# Side-chain swaps in an antibody Fv designed against Gar1

The starting design was an antibody Fv modelled against Gar1, an H/ACA RNA-protein complex protein from Fervidicoccus fontis. All structures and binding effects described here were computational predictions, not experimental findings.

Target: MVKVLLKKLGVIEKVATNNLLLVKITDSKNIPNIGNRVLLPDFRGFGKVMDVIGNVNNPYAVIKPFKKEEDLSKYIGQVLLVDERTFTSRKKK

Starting design: VH: EVQLVESGPGLVQPSQSLSITCTVSGFSLTKVDVHWVRQSPGKGLEWLGVIIAEGVAAYNAAFISRLSITKDNSKSQVFFKMNSLQPNDTAVYYCDRDLDEENKTGYWGQGTLVTVSA VL: DVLMTQSPLSLPVSLGDQASISCRSSQTRLENGGEIQVEWYLQKPGQSPKLLIYKGSNRAYGVPDRFSGSGSGTDFTLKISRVEAEDLGVYYCFQGGQRQPTFGGGTKLEIK

Predicted complex (target, then binder):
């Protein structure tokens, strides 16, 4: 059966300002590119990677959801998946 | 030799939960995705969900509210749990692994019939 | 969801005939330029589905060369150049990759 072309990004840990979420990156070897699309576990598009912050041992992805919502705290604990392809790269990373 | 074997209850009462174990051999669960598919007279083949090598599950949107897929890599077992079964959930349930491109083949279990009483 | 629509639902043939089974996807354009990956399966009575074709056109191990898969965009075809008795059964197309995987409704290949 076809291999899933998505990777685990991590778990939403915090709500930040300006409609942003912080995702603790599960595998520090798999750092997403800025602009990468992120998905929910039912294959719905959730948002994009805006930045990667933190130290090399404890990196966080900054995610902007596609939908503006007043209360993002409901997403704390949500697993996100990341698409292997991006517009910002000619090679997979 | 690569093998997947489903083990399930056979008969389930309406509104009860279904638990199926897929026991695998000949490969590591840390390196492959395992999918779940069912087959019923009314809907043919339906893809239900997957657990990817990294241990995160993804689901058919119609099932995500009542389906949980987990695994134990050390036991070579994948666990399928579906809640709130109804008679139209009667089907043969399969586990299968992702495409083996090196050997140019797929691997499916033999399936396990689950009947939900009317 | 990517819907896979197979035609015909039933395909009666004589042995030795060419057979052609069509599958159409509801979409091929994914966000960020991704494409669907198509597989073809044969299911014989009492058996699990068996992979015939992967990635649209690659024959799986042990599949005779009378089977060929082709297509792009939304339209995909499985051809059998000379139907043999062992080819009878139900054929399914399937897609996956970056979208929720889905099967076609099936095509029964049967003797006239």

Binder residues are marked HC (heavy chain) or LC (light chain), and unmarked residues belong to the target. Numbering is sequential along each chain rather than following an antibody scheme.

The target's N-terminus lay between the two chains, with Met1 surrounded by HC His35, HC Val37, HC Trp108, LC Phe94 and LC Phe103. CDR-H2 rested against Val4, Lys8, Val79 and Leu81, both chains touched Phe43, and CDR-L1 reached Arg37 and Arg85. Each variant was compared with the parent sequence, meaning the best design at that point.

## LC Glu39Lys/Pro101Trp

LC Glu39 in CDR-L1 touched Met1 and Val2 and hydrogen-bonded to the Val2 backbone, while LC Pro101 in CDR-L3 lay against Phe43. The pair was strongly disfavored by the calculation. The variant could not be placed reliably on the target. Charge reversal beside the N-terminus or crowding by tryptophan could have been responsible.

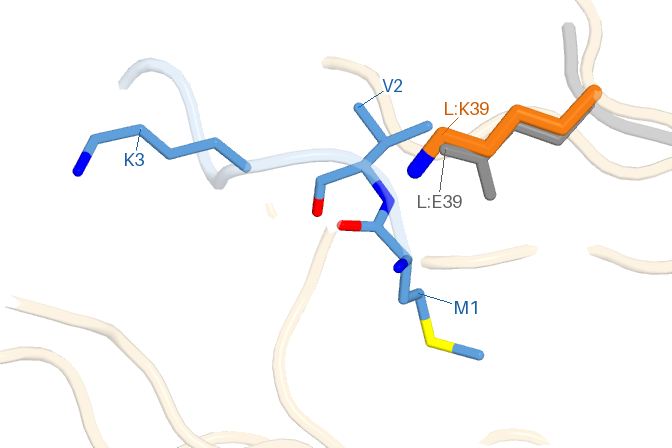
LC Glu39Lys near Met1, Val2 and Lys3, overlaid on the parent's pose, with the old side chain gray, the new one orange and target residues blue. Here and below, any dashes link polar atoms that lie close in one sampled model; the text follows the consensus of the predictions, so the two can differ.

## LC Gly34Lys

LC Gly34 in CDR-L1 only grazed Arg85. Lysine here was expected to reduce affinity. It also made little contact, and the hydrogen bond from HC His35 to Val2 disappeared. The loop may have needed glycine's flexibility.

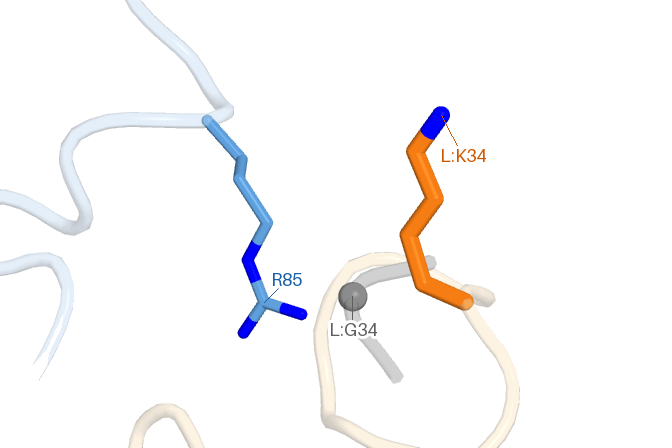
LC Gly34Lys beside Arg85, with the parent overlaid on the variant's pose.

## HC Ile52Arg

HC Ile52 in CDR-H2 made a hydrophobic contact with Val4. The swap gave a large predicted loss, and no dependable binding pose emerged. A long, positive side chain probably fitted poorly beside Val4 and the nearby target lysines.

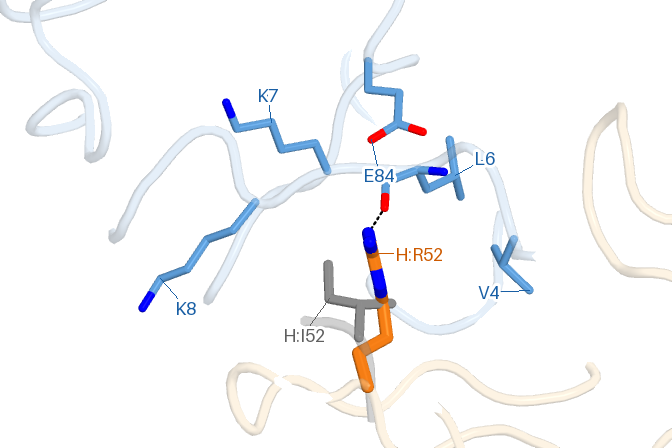
HC Ile52Arg with Val4, Leu6, Lys7, Lys8 and Glu84.

## HC Asp96Tyr

HC Asp96, at the base of CDR-H3, bordered Met1. The calculation disfavored tyrosine. It touched Met1 and hydrogen-bonded to its backbone, but the backbone bond between HC Arg97 and Met1 was lost, as was that from HC His35 to Val2. The ring may have displaced the N-terminus.

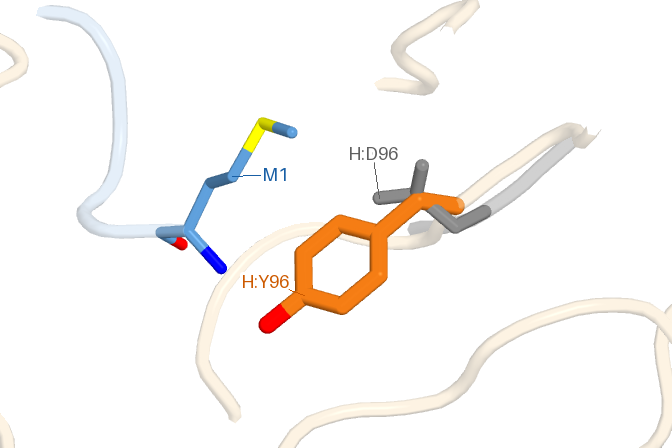
HC Asp96Tyr beside Met1.

## LC Gly34Glu/Gln98Asn/Gln100Leu

LC Gly34 lay at the edge of Arg85. In CDR-L3, LC Gln98 touched Leu5 and hydrogen-bonded to Asp83, and LC Gln100 met Phe43. Together the swaps produced a predicted loss. LC Glu34 formed a salt bridge with Arg85 and LC Asn98 kept the Asp83 bond, but LC Leu100 scarcely reached Phe43. Contacts lost at Met1, Val2 and Val4 may also have offset the new salt bridge.

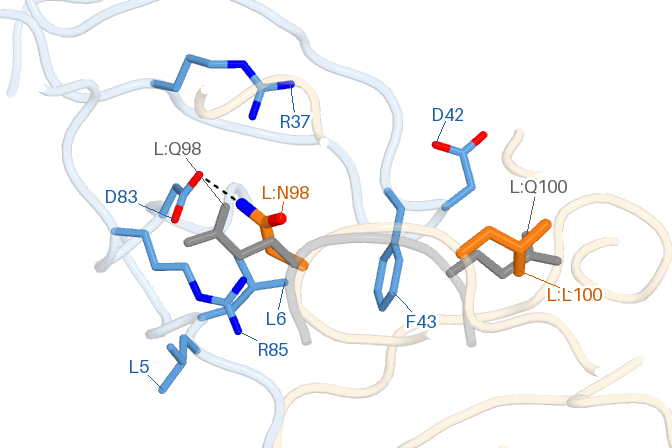
LC Gln98Asn and LC Gln100Leu with Leu5, Leu6, Arg37, Asp42, Phe43, Asp83 and Arg85.

## HC Glu54Ile

HC Glu54 in CDR-H2 rested against Lys8. Isoleucine was expected to reduce affinity sharply. It still touched Lys8, which suggested that contact alone was insufficient and that negative charge mattered beside Lys7 and Lys8.

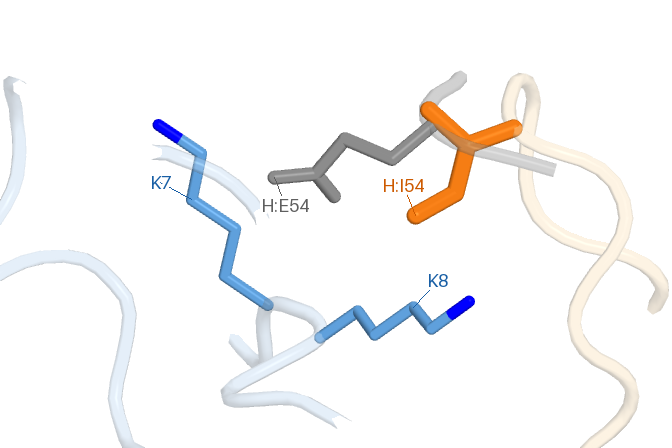
HC Glu54Ile beside Lys7 and Lys8.

## HC Glu54Asp/LC Gly33Arg

This variant shortened the acid beside Lys8 and replaced LC Gly33 in CDR-L1, whose backbone hydrogen-bonded to Arg85. It was favored by the calculation and became the parent sequence. HC Asp54 hydrogen-bonded to the Lys8 backbone, LC Arg33 brushed Glu84 and Arg85, and LC Gln98 lost its bond to Asp83. The shorter acid plausibly reached the backbone more readily while keeping its charge, although neither swap was tested alone.

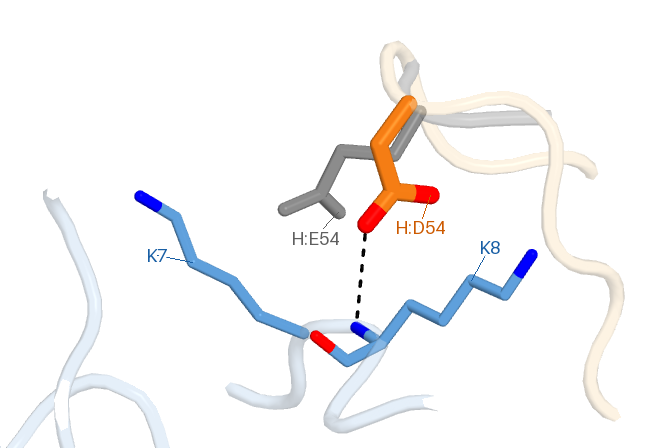
HC Glu54Asp beside Lys7 and Lys8.

## LC Pro101Arg

LC Pro101 still lay against Phe43. A large predicted loss followed its replacement. Arginine turned instead to Val4 and hydrogen-bonded to the Val2 backbone. As tryptophan had also appeared in a disfavored variant, this position probably needed proline's compactness or rigidity.

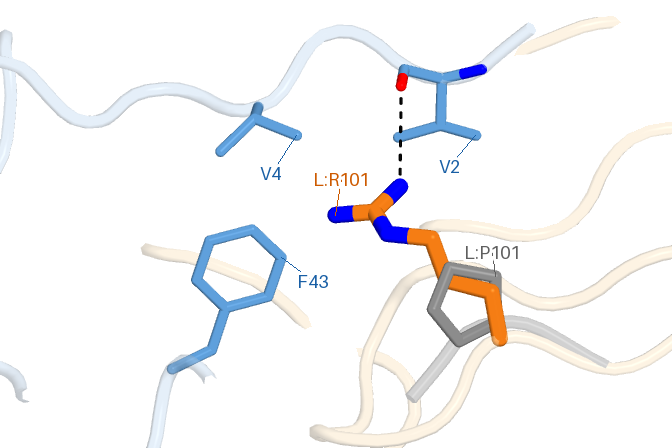
LC Pro101Arg with Val2, Val4 and Phe43, with the parent overlaid on the variant's pose.

## HC Val56Tyr/Tyr59Met

In CDR-H2, HC Val56 touched Lys8 and Leu81, and HC Tyr59 made a backbone-to-backbone hydrogen bond with Pro41. The calculation strongly disfavored the combination. HC Met59 preserved that bond. HC Tyr56 hydrogen-bonded to Lys8 but left Leu81, and HC Asp54 lost its bond to Lys8, possibly because the ring pushed the loop away.

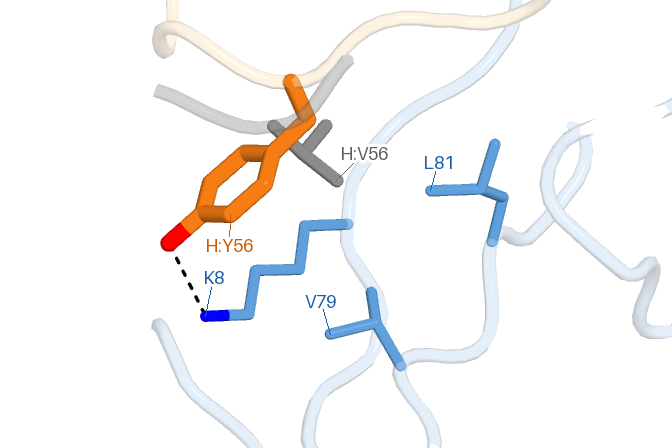
HC Val56Tyr with Lys8, Val79 and Leu81.

## HC Tyr59Leu/Asp96Phe/LC Gly96Tyr

HC Tyr59 bonded to the Pro41 backbone, whereas HC Asp96 and LC Gly96 (CDR-L3) had no consistent target contact in this parent. These swaps were expected to reduce affinity greatly. The Pro41 bond survived, HC Phe96 reached Met1 and LC Tyr96 reached Val2. Two added rings may have overfilled the N-terminal pocket, though the individual effects were not separated.

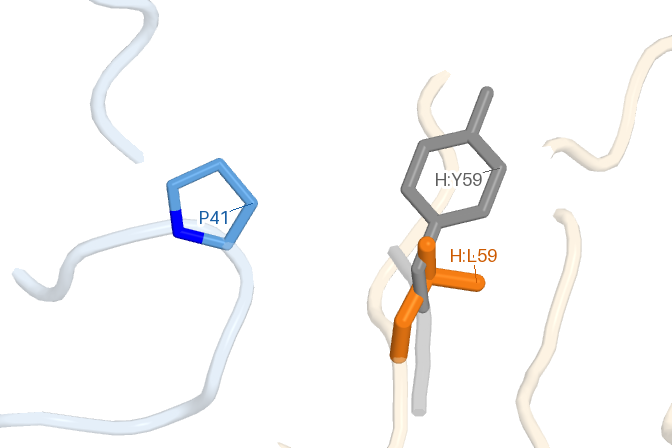
HC Tyr59Leu beside Pro41.

## HC Ile52Pro

HC Ile52 now made only light contact with Val4 and Leu6. Proline brought a large predicted loss. It still grazed Leu6, and so small a contact change did not explain the result. Taken with the arginine variant, it suggested that isoleucine supported the shape of CDR-H2.

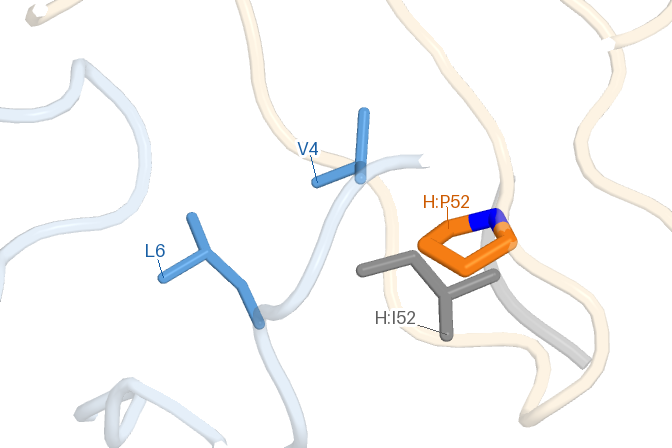
HC Ile52Pro with Val4 and Leu6.

## HC Asp54Tyr/LC Arg33Lys/Gly97Val

HC Asp54 bonded to the Lys8 backbone, LC Arg33 skimmed Glu84 and Arg85, and LC Gly97 in CDR-L3 paired with the Leu5 backbone. The variant was disfavored by the calculation. HC Tyr54 lay against Lys7, LC Lys33 just reached Thr86, and LC Val97 bonded through its backbone to Arg85. Giving up the acid and the Lys8 and Leu5 bonds may have outweighed these replacements.

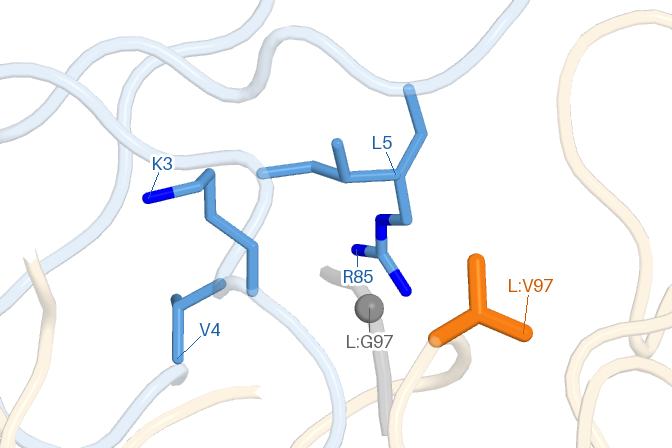
LC Gly97Val with Lys3, Val4, Leu5 and Arg85.

## HC Val56Ile

This swap added one carbon to the side chain touching Lys8 and Leu81. The result was a predicted loss. Both contacts remained, but HC Asp54 lost its bond to Lys8, as it had in the variant containing HC Tyr56. The site appeared to have little room beyond valine.

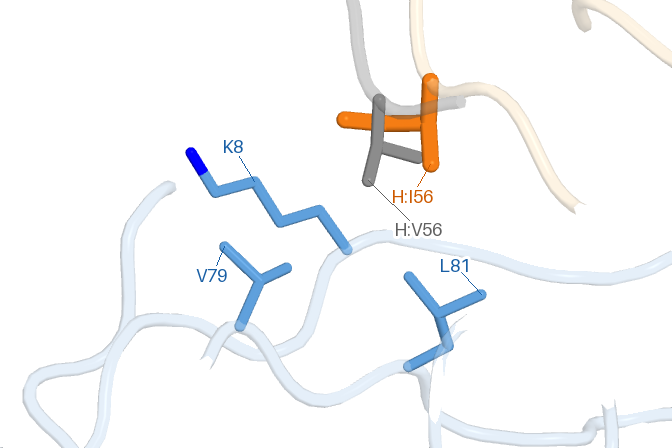
HC Val56Ile with Lys8, Val79 and Leu81.

## HC Asp33Asn

HC Asp33 in CDR-H1 had only marginal contact with Val4 in this parent. Asparagine was expected to enhance affinity and was carried forward. It lightly touched Lys3 and Val4, while contacts appeared between HC Trp47 and Met1, HC Asp54 and Lys8, and LC Asn32 and Arg85. A neutral amide may have been easier to bury beside Val4 than a charge.

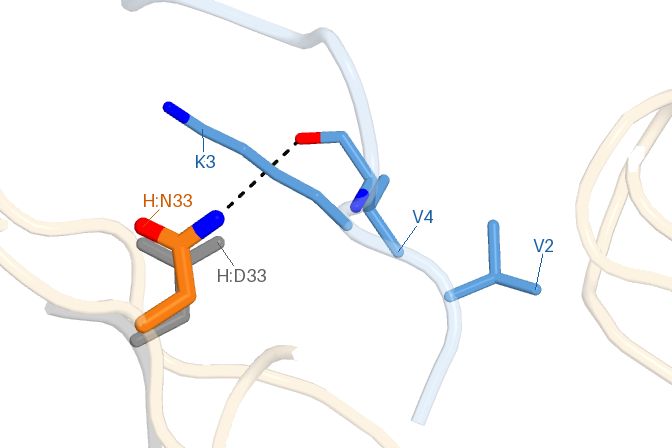
HC Asp33Asn with Val2, Lys3 and Val4.

## HC Asp54Ser

HC Asp54 both touched Lys8 and hydrogen-bonded to its backbone. Serine was strongly disfavored by the calculation. It held no lasting target contact, and LC Arg99 lost its backbone bond to Arg85. Like the isoleucine variant, this pointed to a need for an acid here.

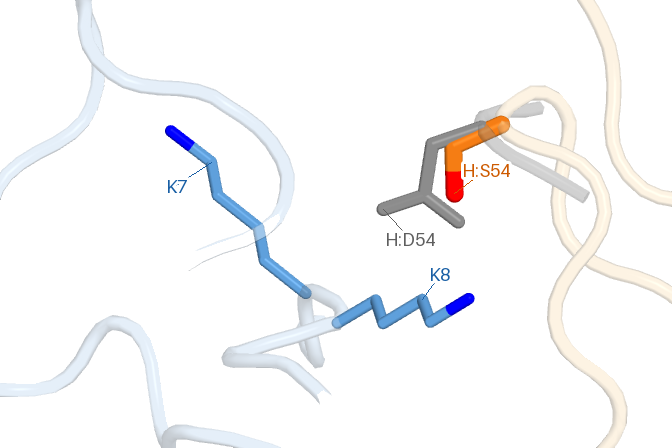
HC Asp54Ser beside Lys7 and Lys8.

## LC Phe94Leu/Arg99Gly/Gln100Trp

In CDR-L3, LC Phe94 touched Met1 and Val2, LC Arg99 bonded through its backbone to Arg85, and LC Gln100 met Phe43. The three swaps gave a predicted gain and were retained. LC Leu94 kept the Met1 contact, LC Gly99 kept the Arg85 bond, and LC Trp100 lay against Phe43, which LC Pro101 no longer touched. Aromatic packing and the removal of a positive charge near target arginines were plausible contributors, but no swap was isolated.

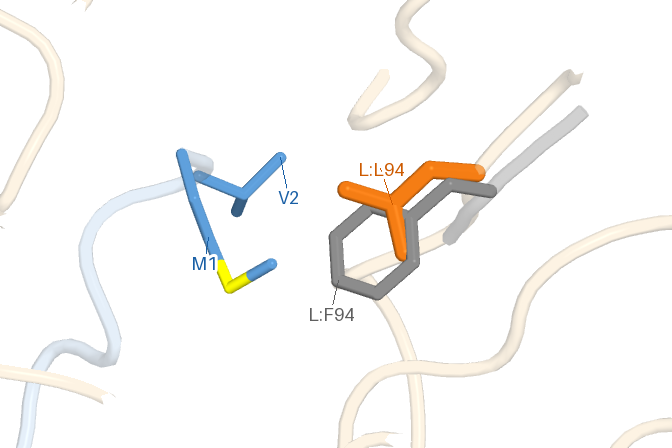
LC Phe94Leu beside Met1 and Val2.

## The best design

The best design carried HC Asp33Asn/Glu54Asp and LC Gly33Arg/Phe94Leu/Arg99Gly/Gln100Trp. It represented a large predicted gain over the start, with a confidently modelled interface.

Final design: VH: EVQLVESGPGLVQPSQSLSITCTVSGFSLTKVNVHWVRQSPGKGLEWLGVIIADGVAAYNAAFISRLSITKDNSKSQVFFKMNSLQPNDTAVYYCDRDLDEENKTGYWGQGTLVTVSA VL: DVLMTQSPLSLPVSLGDQASISCRSSQTRLENRGEIQVEWYLQKPGQSPKLLIYKGSNRAYGVPDRFSGSGSGTDFTLKISRVEAEDLGVYYCLQGGQGWPTFGGGTKLEIK

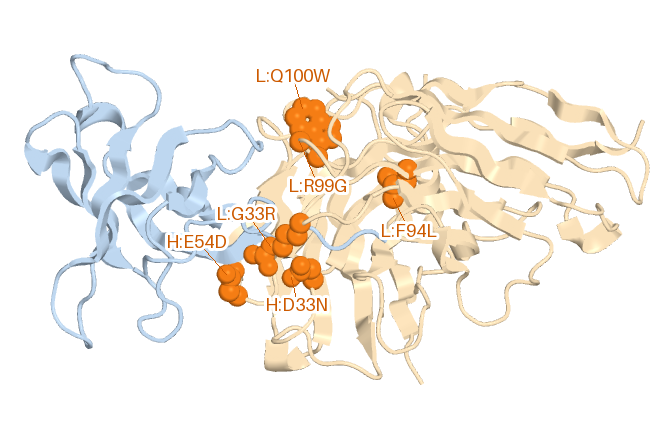
The whole final complex, with the target pale blue, the binder pale orange and side chains that differ from the start as orange spheres.

## What the predictions favored against Gar1

The predictions favored a snug, largely hydrophobic pocket for Met1, lined by HC His35, HC Val37, HC Trp47, HC Trp108, LC Leu94 and LC Phe103. The backbones of HC Arg97 and HC Leu99 bonded to Met1, and LC Glu39 bonded to Val2. Nearby, neutral HC Asn33 was preferred to aspartate.

The Lys8 strand called for an acid at HC 54, with isoleucine retained at HC 52 and valine at HC 56. In the best design, Phe43 met the aromatic rings of HC Trp47 and LC Trp100, next to compact LC Pro101. Pro41 and Arg85 were held through binder backbone atoms, and LC Arg33 bonded to the Glu84 backbone.

The changes to avoid were removing the acid at HC 54, enlarging HC Val56, adding rings at HC 96, and placing long, positive side chains at HC 52, LC 34 or LC 101. Replacing LC Gly34 or HC Tyr59 occurred only in disfavored variants. New contacts often accompanied a predicted loss, particularly when existing backbone hydrogen bonds were given up.